# Fitting a minibinder to heat shock protein C

The site on this bacterial heat shock protein C posed a mixed chemical problem. It was built largely of loops and strands, with greasy side chains, exposed backbone and arginines close together. A 93-residue minibinder had to cover the nonpolar surface while finding partners for the polar groups around it.

Target sequence: MTKPYFHPIVIGEEHFDLSHLEPFSFDIESKLAKRMLTVHVTFSNHCFSRRYKPERHPEGEPILDADTPRPRTFCRTRYRLSKQLPELILGLNHPKCKVTQTAARRNWAYSIKIEDPAGPYYVFFEISRAVQPGRQKQDLNLVVESAYHDDPGEPDPILLGDMAFLILCGKTYLRQPVATKR

Starting binder: MERKLTKEEREFFNRLKDALERLNDENYNKDLSKEEVREKRRAIIEQLRRDFPNLKIEEDDEDDHYSVRVRHVDNPDPKSGLSFSQLKRLAEQ

Predicted structure:
């Protein structure tokens, strides 16, 4: 028996399944590392929630992570858009796919154009070399830290230079310095 | 008719972009802590505030994003500020 990674969210009679955000792995060919690399993907609950603010929290809805310093408010728009996240992450496995540095710590951004709401859908992730390569199935860990649409009036994150995702994977595995083209 | 960046706004944008790119390279290659990154960003912003006294620089430093807006101190509308992405777009015009 396997415990779900995210328990379904229940609001009144509505059930919000989160099985599309179960961790998964995929393989990439890294010419830089001269081998296939296995990438293990996990998702943060920021992919379907936003920072709890009492003035914005819908009355009567549960507070996610209520017993922590960083409680969250379930976001129906983020949840709906998150359904496409596994396909988007698998799509990074293409030599022409570029990702963009952020001004946050070590994360990277990828975006697509969406129709509802119209505009970019941002995906922010961090990628790191697995702690003990060769003793587990994966070579790299990819954590999707957040994903959300461009909402007018929300902060506009700073996006810097870009790099091909497959090059980033290779450099991360080899622990080589990363510098983007501007 | 889309407005152009002033010389001051363009200089500010170029300085901020270059400084953040250098910090991001250092962070990635030296595995800086969140606190070290925030301290270094604060130093960058403080220097920019000194060098551009006619610009009001506003930061938004949250757990999952960092953003900056800038407006001229003479403009009374706090919503008139330009974000980094707006500065970048106008600089490319």

All structures here were computer predictions, and effects on binding were inferred from them rather than measured. Each variant was made from, and compared with, the best design so far, called the incumbent.

## 1. E to D at position 62

Changing E to D at position 62 was predicted to be helpful. This binder loop residue had only grazed target R51, and the shorter acid lightly touched R105 as well. A negative charge plausibly suited these arginines, though such faint contacts hardly explained the gain. D62 was carried forward.

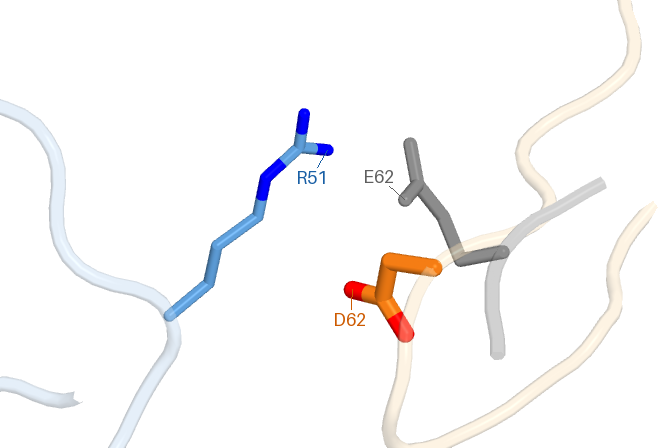
E to D at position 62 near target R51, with the old side chain gray, the new one orange and target residues blue. The close-ups each come from a single predicted structure, whose polar contacts are dashed; some don't hold up in repeat predictions, and the text doesn't count them.

## 2. F to H at position 84

The change of F to H at position 84 was predicted to be very harmful. From the binder's third helix, F84 had rested against target I158 and L160; with histidine, the binder could not be placed reliably. A smaller, polar ring probably made a poor partner for these greasy side chains. The incumbent stayed.

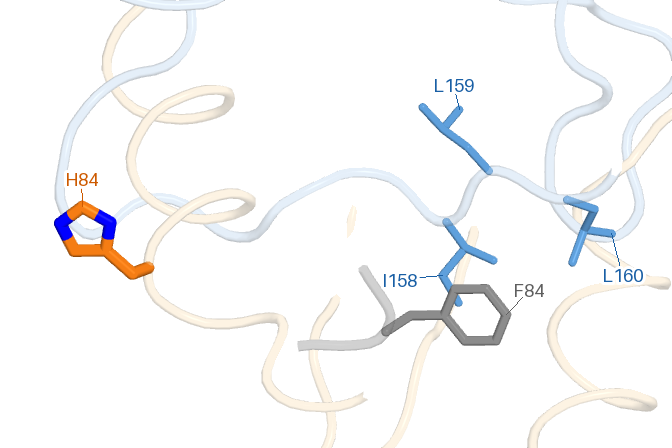
F to H at position 84, laid onto the earlier pose beside target I158, L159 and L160.

## 3. D to E at position 61, H to E at position 65

Together, D to E at position 61 and H to E at position 65 were predicted to be harmful. In the binder's loop, residue 61 lost its salt bridge to target R105. Residue 65 gave up stacking and hydrogen bonding with target Y148 for contacts with N107 and F124. Binder D63 and D64 also lost salt bridges to target R70 and R72, suggesting a rearranged loop. Neither change was kept.

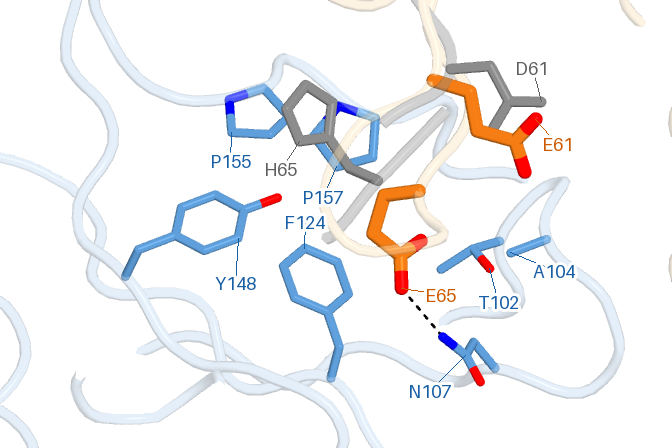
H to E at position 65 and D to E at position 61, with target N107, F124 and Y148.

## 4. K to L at position 88

A harmful effect was predicted for K to L at position 88. The lysine, in the binder's third helix, had donated a hydrogen bond to the backbone of target L160. Leucine's side chain could not do that and found no lasting contact instead, which likely explained the loss. K88 remained.

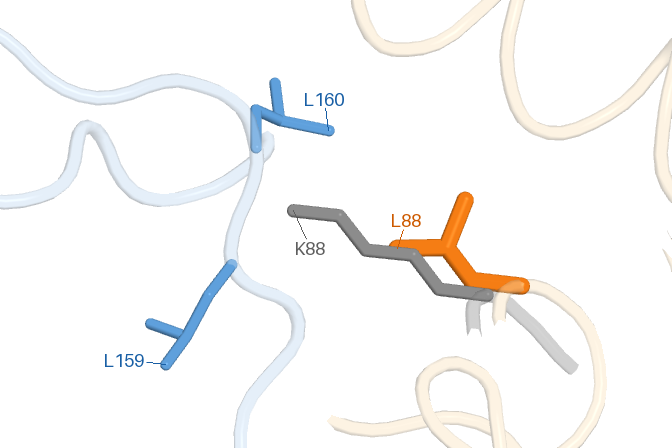
K to L at position 88 near target L159 and L160.

## 5. H to E at position 65, F to Y at position 84

Pairing H to E at position 65 with F to Y at position 84 was predicted to be severely harmful. No dependable binding arrangement emerged. The pair removed the binder's ring against target Y148 and brought a hydroxyl toward nonpolar I158 and L160. Either could have contributed, and both were dropped.

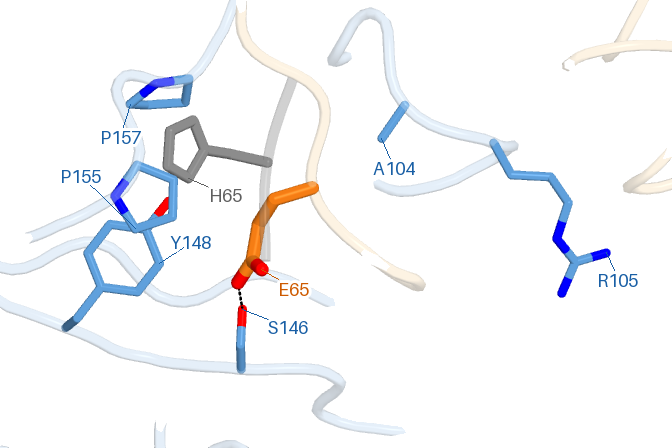
H to E at position 65, with target residues including Y148, P155 and P157.

## 6. E to W at position 21, Y to I at position 28

The combination of E to W at position 21 and Y to I at position 28 was predicted to be harmful. Both lay in the binder's first helix. Tryptophan extended the old contact with target R182 to L160, G161 and K181, while isoleucine still met V178. These contacts did not explain the decline, and the incumbent held.

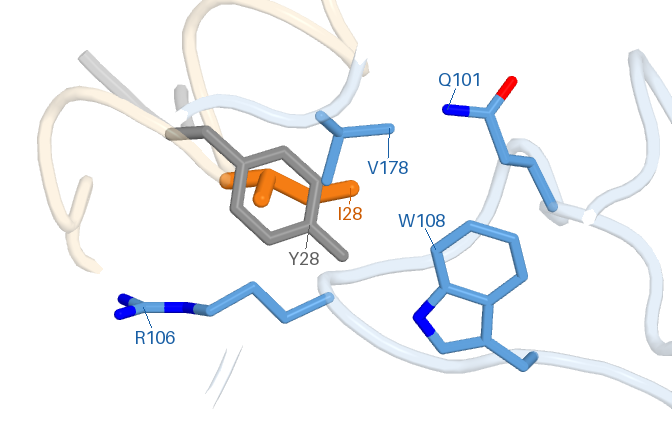
Y to I at position 28 among target Q101, R106, W108 and V178.

## 7. D to P at position 25

D to P at position 25 was predicted to be harmful. The binder lost a salt bridge to target R182, and proline merely brushed R106. The pose shifted: binder N24 left target Q101 and T102, and binder Y28 left V178. Lacking a backbone NH, proline may have distorted the first helix besides removing the charge. D25 was retained.

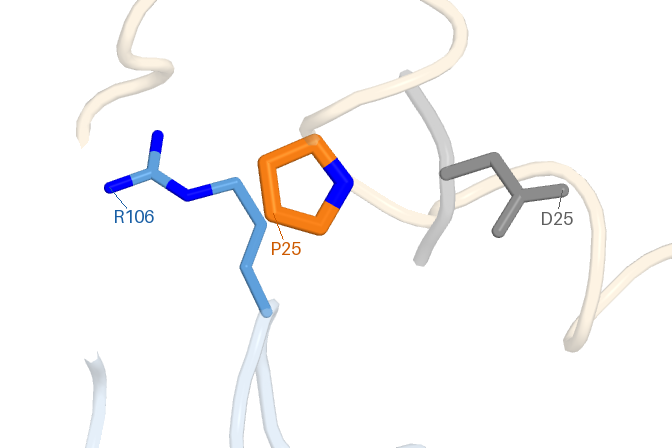
D to P at position 25 near target R106, with the old binder laid onto the new pose.

## 8. E to D at position 21, V to F at position 68

Making E to D at position 21 alongside V to F at position 68 was predicted to be very harmful. Binder E21 had lain against target R182, and V68, on the second strand, against I158. The variant had no trustworthy pose. The shorter acid may have fallen out of reach, or the large ring may have crowded I158. Both were discarded.

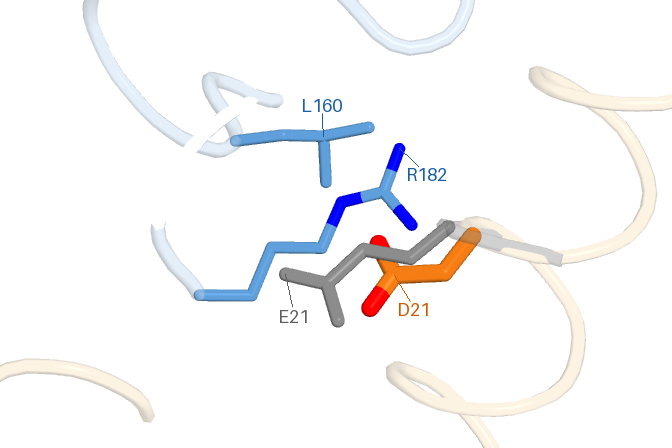
E to D at position 21 beside target L160 and R182.

## 9. F to Y at position 84, K to R at position 88

For F to Y at position 84 with K to R at position 88, the predicted effect was harmful. Binder Y84 kept target I158 but lost L160, and the backbone hydrogen bond from residue 88 moved from target L160 to L159. These conservative changes seemed to loosen the third helix's hold on L160, so the incumbent stood.

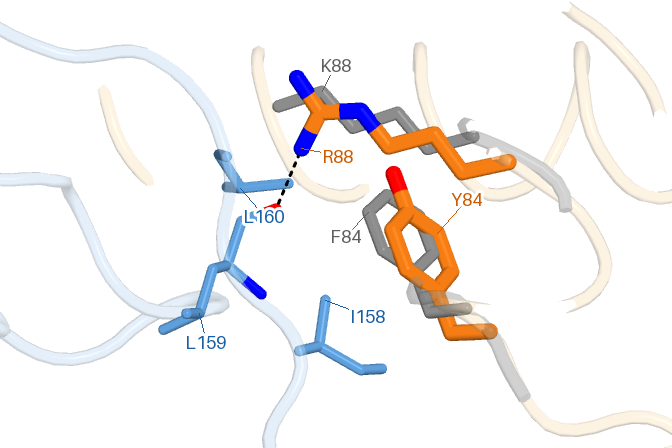
F to Y at position 84 and K to R at position 88, beside target I158, L159 and L160.

## 10. N to H at position 24, H to V at position 65

N to H at position 24 plus H to V at position 65 was predicted to be strongly harmful. Binder N24 had hydrogen bonded to the target backbone at T102, A104 and R105, while H65 engaged Y148. The variant could not be docked with confidence. A rigid ring may have fitted poorly where the small amide sat, and valine lacked histidine's polar ring. Neither survived.

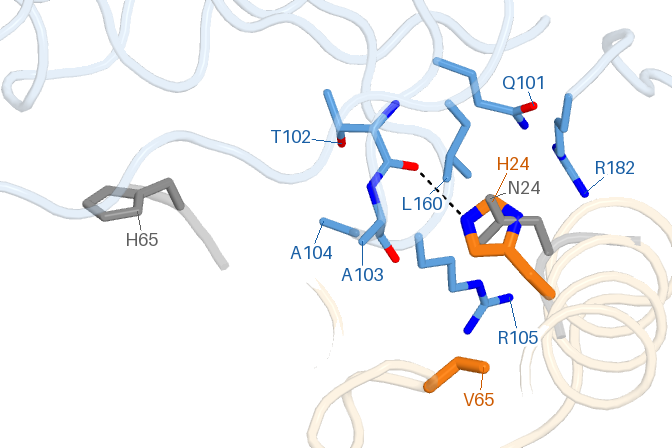
N to H at position 24 and H to V at position 65, with target residues including Q101 through R105.

## 11. N to Q at position 27, F to N at position 84

Combining N to Q at position 27 with F to N at position 84 was predicted to be very harmful. Binder N27 had leaned on target R106, and F84 on I158 and L160; now the pose was uncertain. Polar asparagine at 84 was the likelier cause, given the histidine result, but glutamine was not tested separately. The incumbent continued.

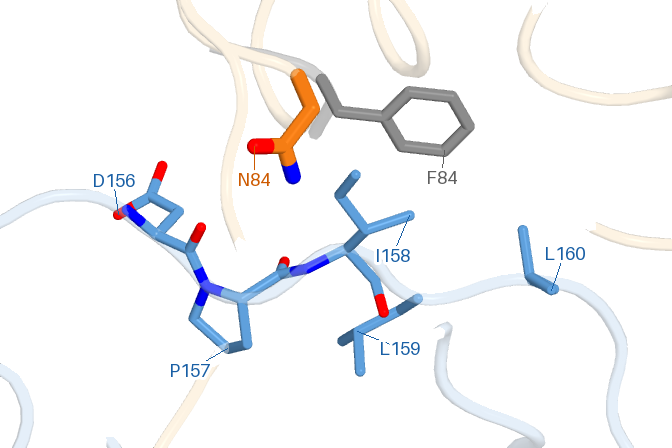
F to N at position 84 beside target D156 through L160.

## 12. E to Y at position 21, K to Y at position 34

Jointly, E to Y at position 21 and K to Y at position 34 were predicted to be helpful. Where glutamate had touched only target R182, binder Y21 also covered L160 and K181 and hydrogen bonded to the backbone of G161 and K181. In the second helix, where lysine had no stable partner, Y34 lay against target R105 and hydrogen bonded to it.

Tyrosine offered a flat face for long side chains and a hydroxyl for polar groups, which plausibly suited both spots. Credit could not be divided, and both changes entered the incumbent.

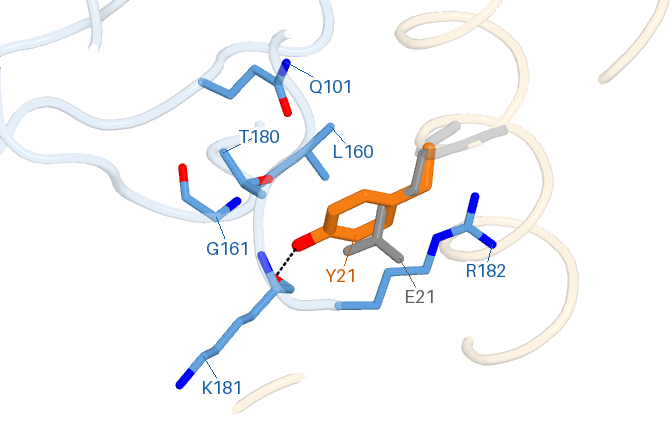
E to Y at position 21 among target L160, G161, K181 and R182.

## 13. Y to F at position 66

Y to F at position 66 was predicted to be very harmful. This binder loop residue still touched target I158, but lost A104 and its backbone-to-backbone hydrogen bond with I158. Binder D64 also left target S146. Removing a hydroxyl could not directly break a backbone bond, so the loop had probably settled differently. The incumbent was unchanged.

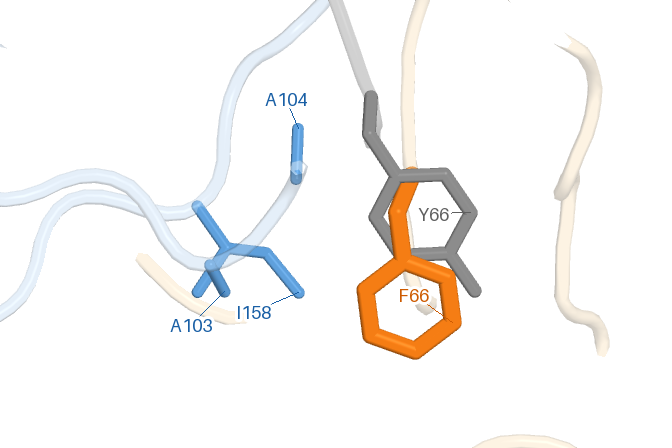
Y to F at position 66 beside target A103, A104 and I158.

## 14. D to F at position 63, Y to I at position 66

A helpful effect was predicted for D to F at position 63 together with Y to I at position 66. Binder F63 stayed against target H46 and R70, although the aspartate's salt bridges to R70 and R72 disappeared. I66 nestled against target A103 and A104 and preserved the backbone bond to I158.

Elsewhere, binder D31 gained a salt bridge to target R105, while Y34 lost its hydrogen bond there. Better nonpolar fit may have outweighed the polar losses, and the hydroxyl at 66 was evidently dispensable in this setting. Both changes were carried forward.

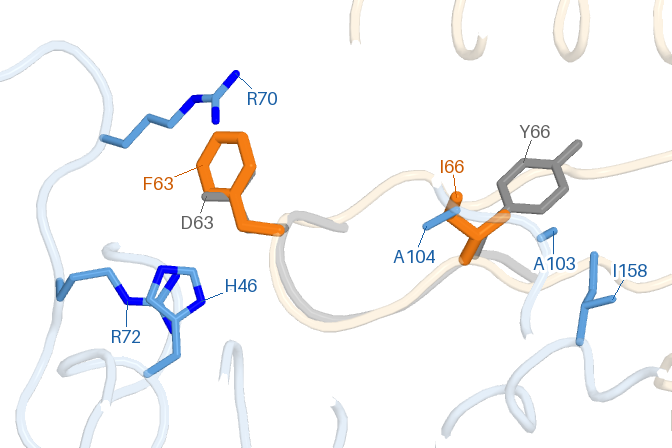
Y to I at position 66 and D to F at position 63, with target H46, R70, R72, A103, A104 and I158.

## 15. F to I at position 63, S to H at position 67

F to I at position 63 with S to H at position 67 was predicted to be harmful. Binder residue 63 left target H46 and R70. On the second strand, H67 extended serine's contact with target P155 to D156 and P157 and added hydrogen bonds to the backbone. However, binder D64 and H65 lost bonds to target S146 and P155, so local gains may have come at the loop's expense. The pair was set aside.

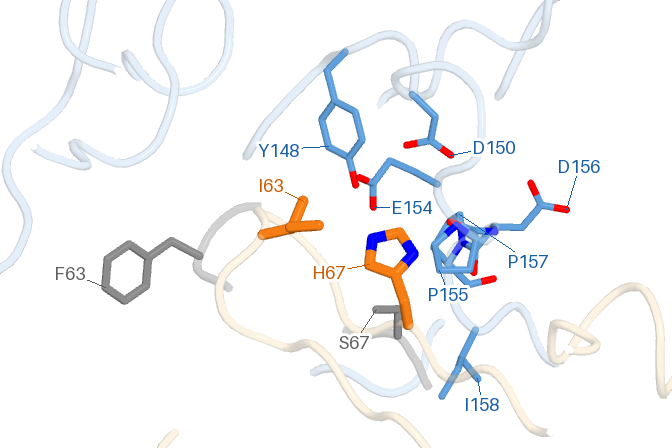
S to H at position 67 and F to I at position 63, with target Y148 and E154 through I158.

## 16. D to T at position 31, L to M at position 32

The predicted effect of D to T at position 31 and L to M at position 32 was severely harmful. In the loop after the binder's first helix, neutral threonine lost the salt bridges to target R105 and R106. Residue 32 lost its backbone hydrogen bond to R105, and the more distant D64 and H65 lost contacts too. The missing charge was a plausible but unisolated cause. The incumbent remained.

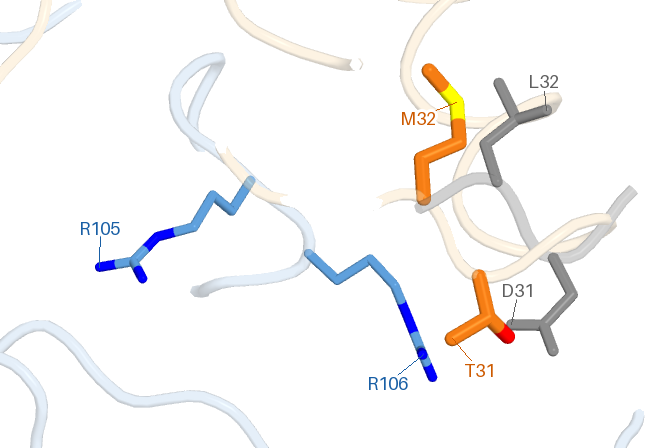
D to T at position 31 and L to M at position 32 near target R105 and R106.

## 17. F to I at position 84, S to H at position 85

Changing F to I at position 84 and S to H at position 85 was predicted to be very harmful. Binder F84 had covered target I158 and L160, while S85 hydrogen bonded to D156. No convincing complex resulted. Isoleucine may have lacked the ring's reach, or histidine may have been too bulky beside D156. Neither was adopted.

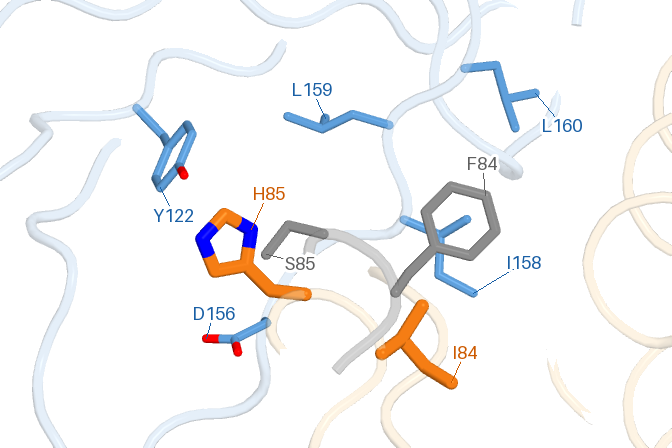
S to H at position 85 and F to I at position 84, with target D156, I158 and L160.

## 18. L to W at position 20, N to E at position 27

L to W at position 20 and N to E at position 27 were together predicted to be strongly harmful. In the binder's first helix, L20 had fitted against target A103, I158 and L160, and N27 against R105. The variant's placement was unreliable. Tryptophan may have overfilled leucine's space, though the new acid could also have contributed. The incumbent was kept.

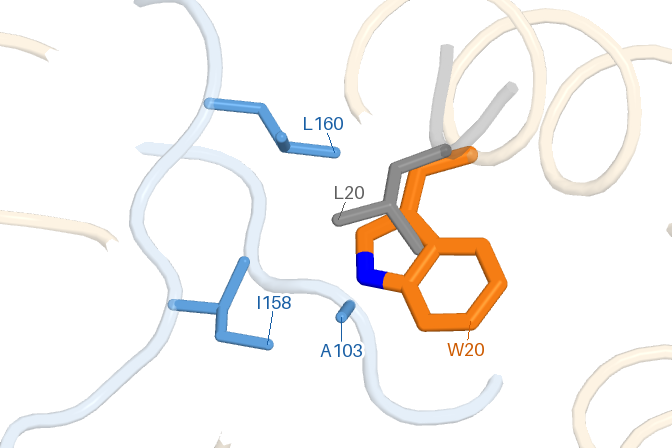
L to W at position 20 beside target A103, I158 and L160.

## What the predictions favor at this site

The best design was variant 14, which carried Y21, Y34, D62, F63 and I66. It had a confidently modelled interface and was predicted to bind far better than the start.

Final binder: MERKLTKEEREFFNRLKDALYRLNDENYNKDLSYEEVREKRRAIIEQLRRDFPNLKIEEDDDFDHISVRVRHVDNPDPKSGLSFSQLKRLAEQ

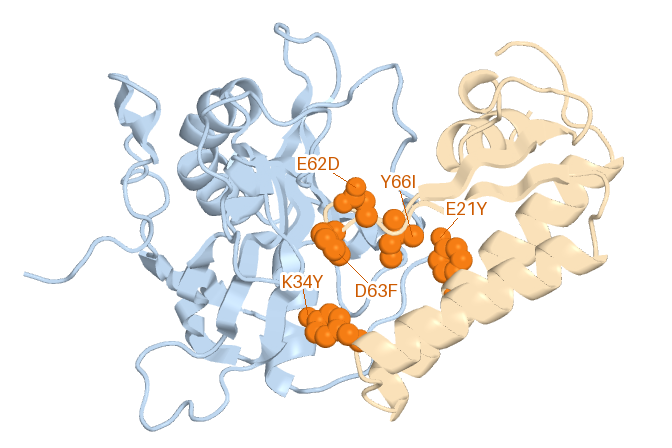
The final complex, with the target pale blue, the binder pale orange and side chains that differ from the start as orange spheres.

The predictions favored nonpolar cover for target I158 and L160 from binder L20, V68 and F84, with every variant that replaced F84 faring worse. Around this patch they favored hydrogen bonds from binder Y21, N24 and I66 to the target backbone, and from small serines at 83 and 85 to target D156.

Near the target's arginines, the favored design mixed acids and rings. Binder D25 paired with R182, D31 with R105 and R106, and D64 with R72 and R78. Binder Y21, Y34 and F63 lay against R182, R105 and R70 respectively, while H65 supplied a polar ring for target Y148.

The predictions argued against histidine at 84, leucine at 88, proline at 25 and phenylalanine at 66. More tentatively, since the evidence came from paired changes, they discouraged extra bulk at 20, 24, 68 and 85, and losing D31 or H65. Added contacts did not by themselves improve predicted binding, so each change had to be judged by what happened across the whole interface.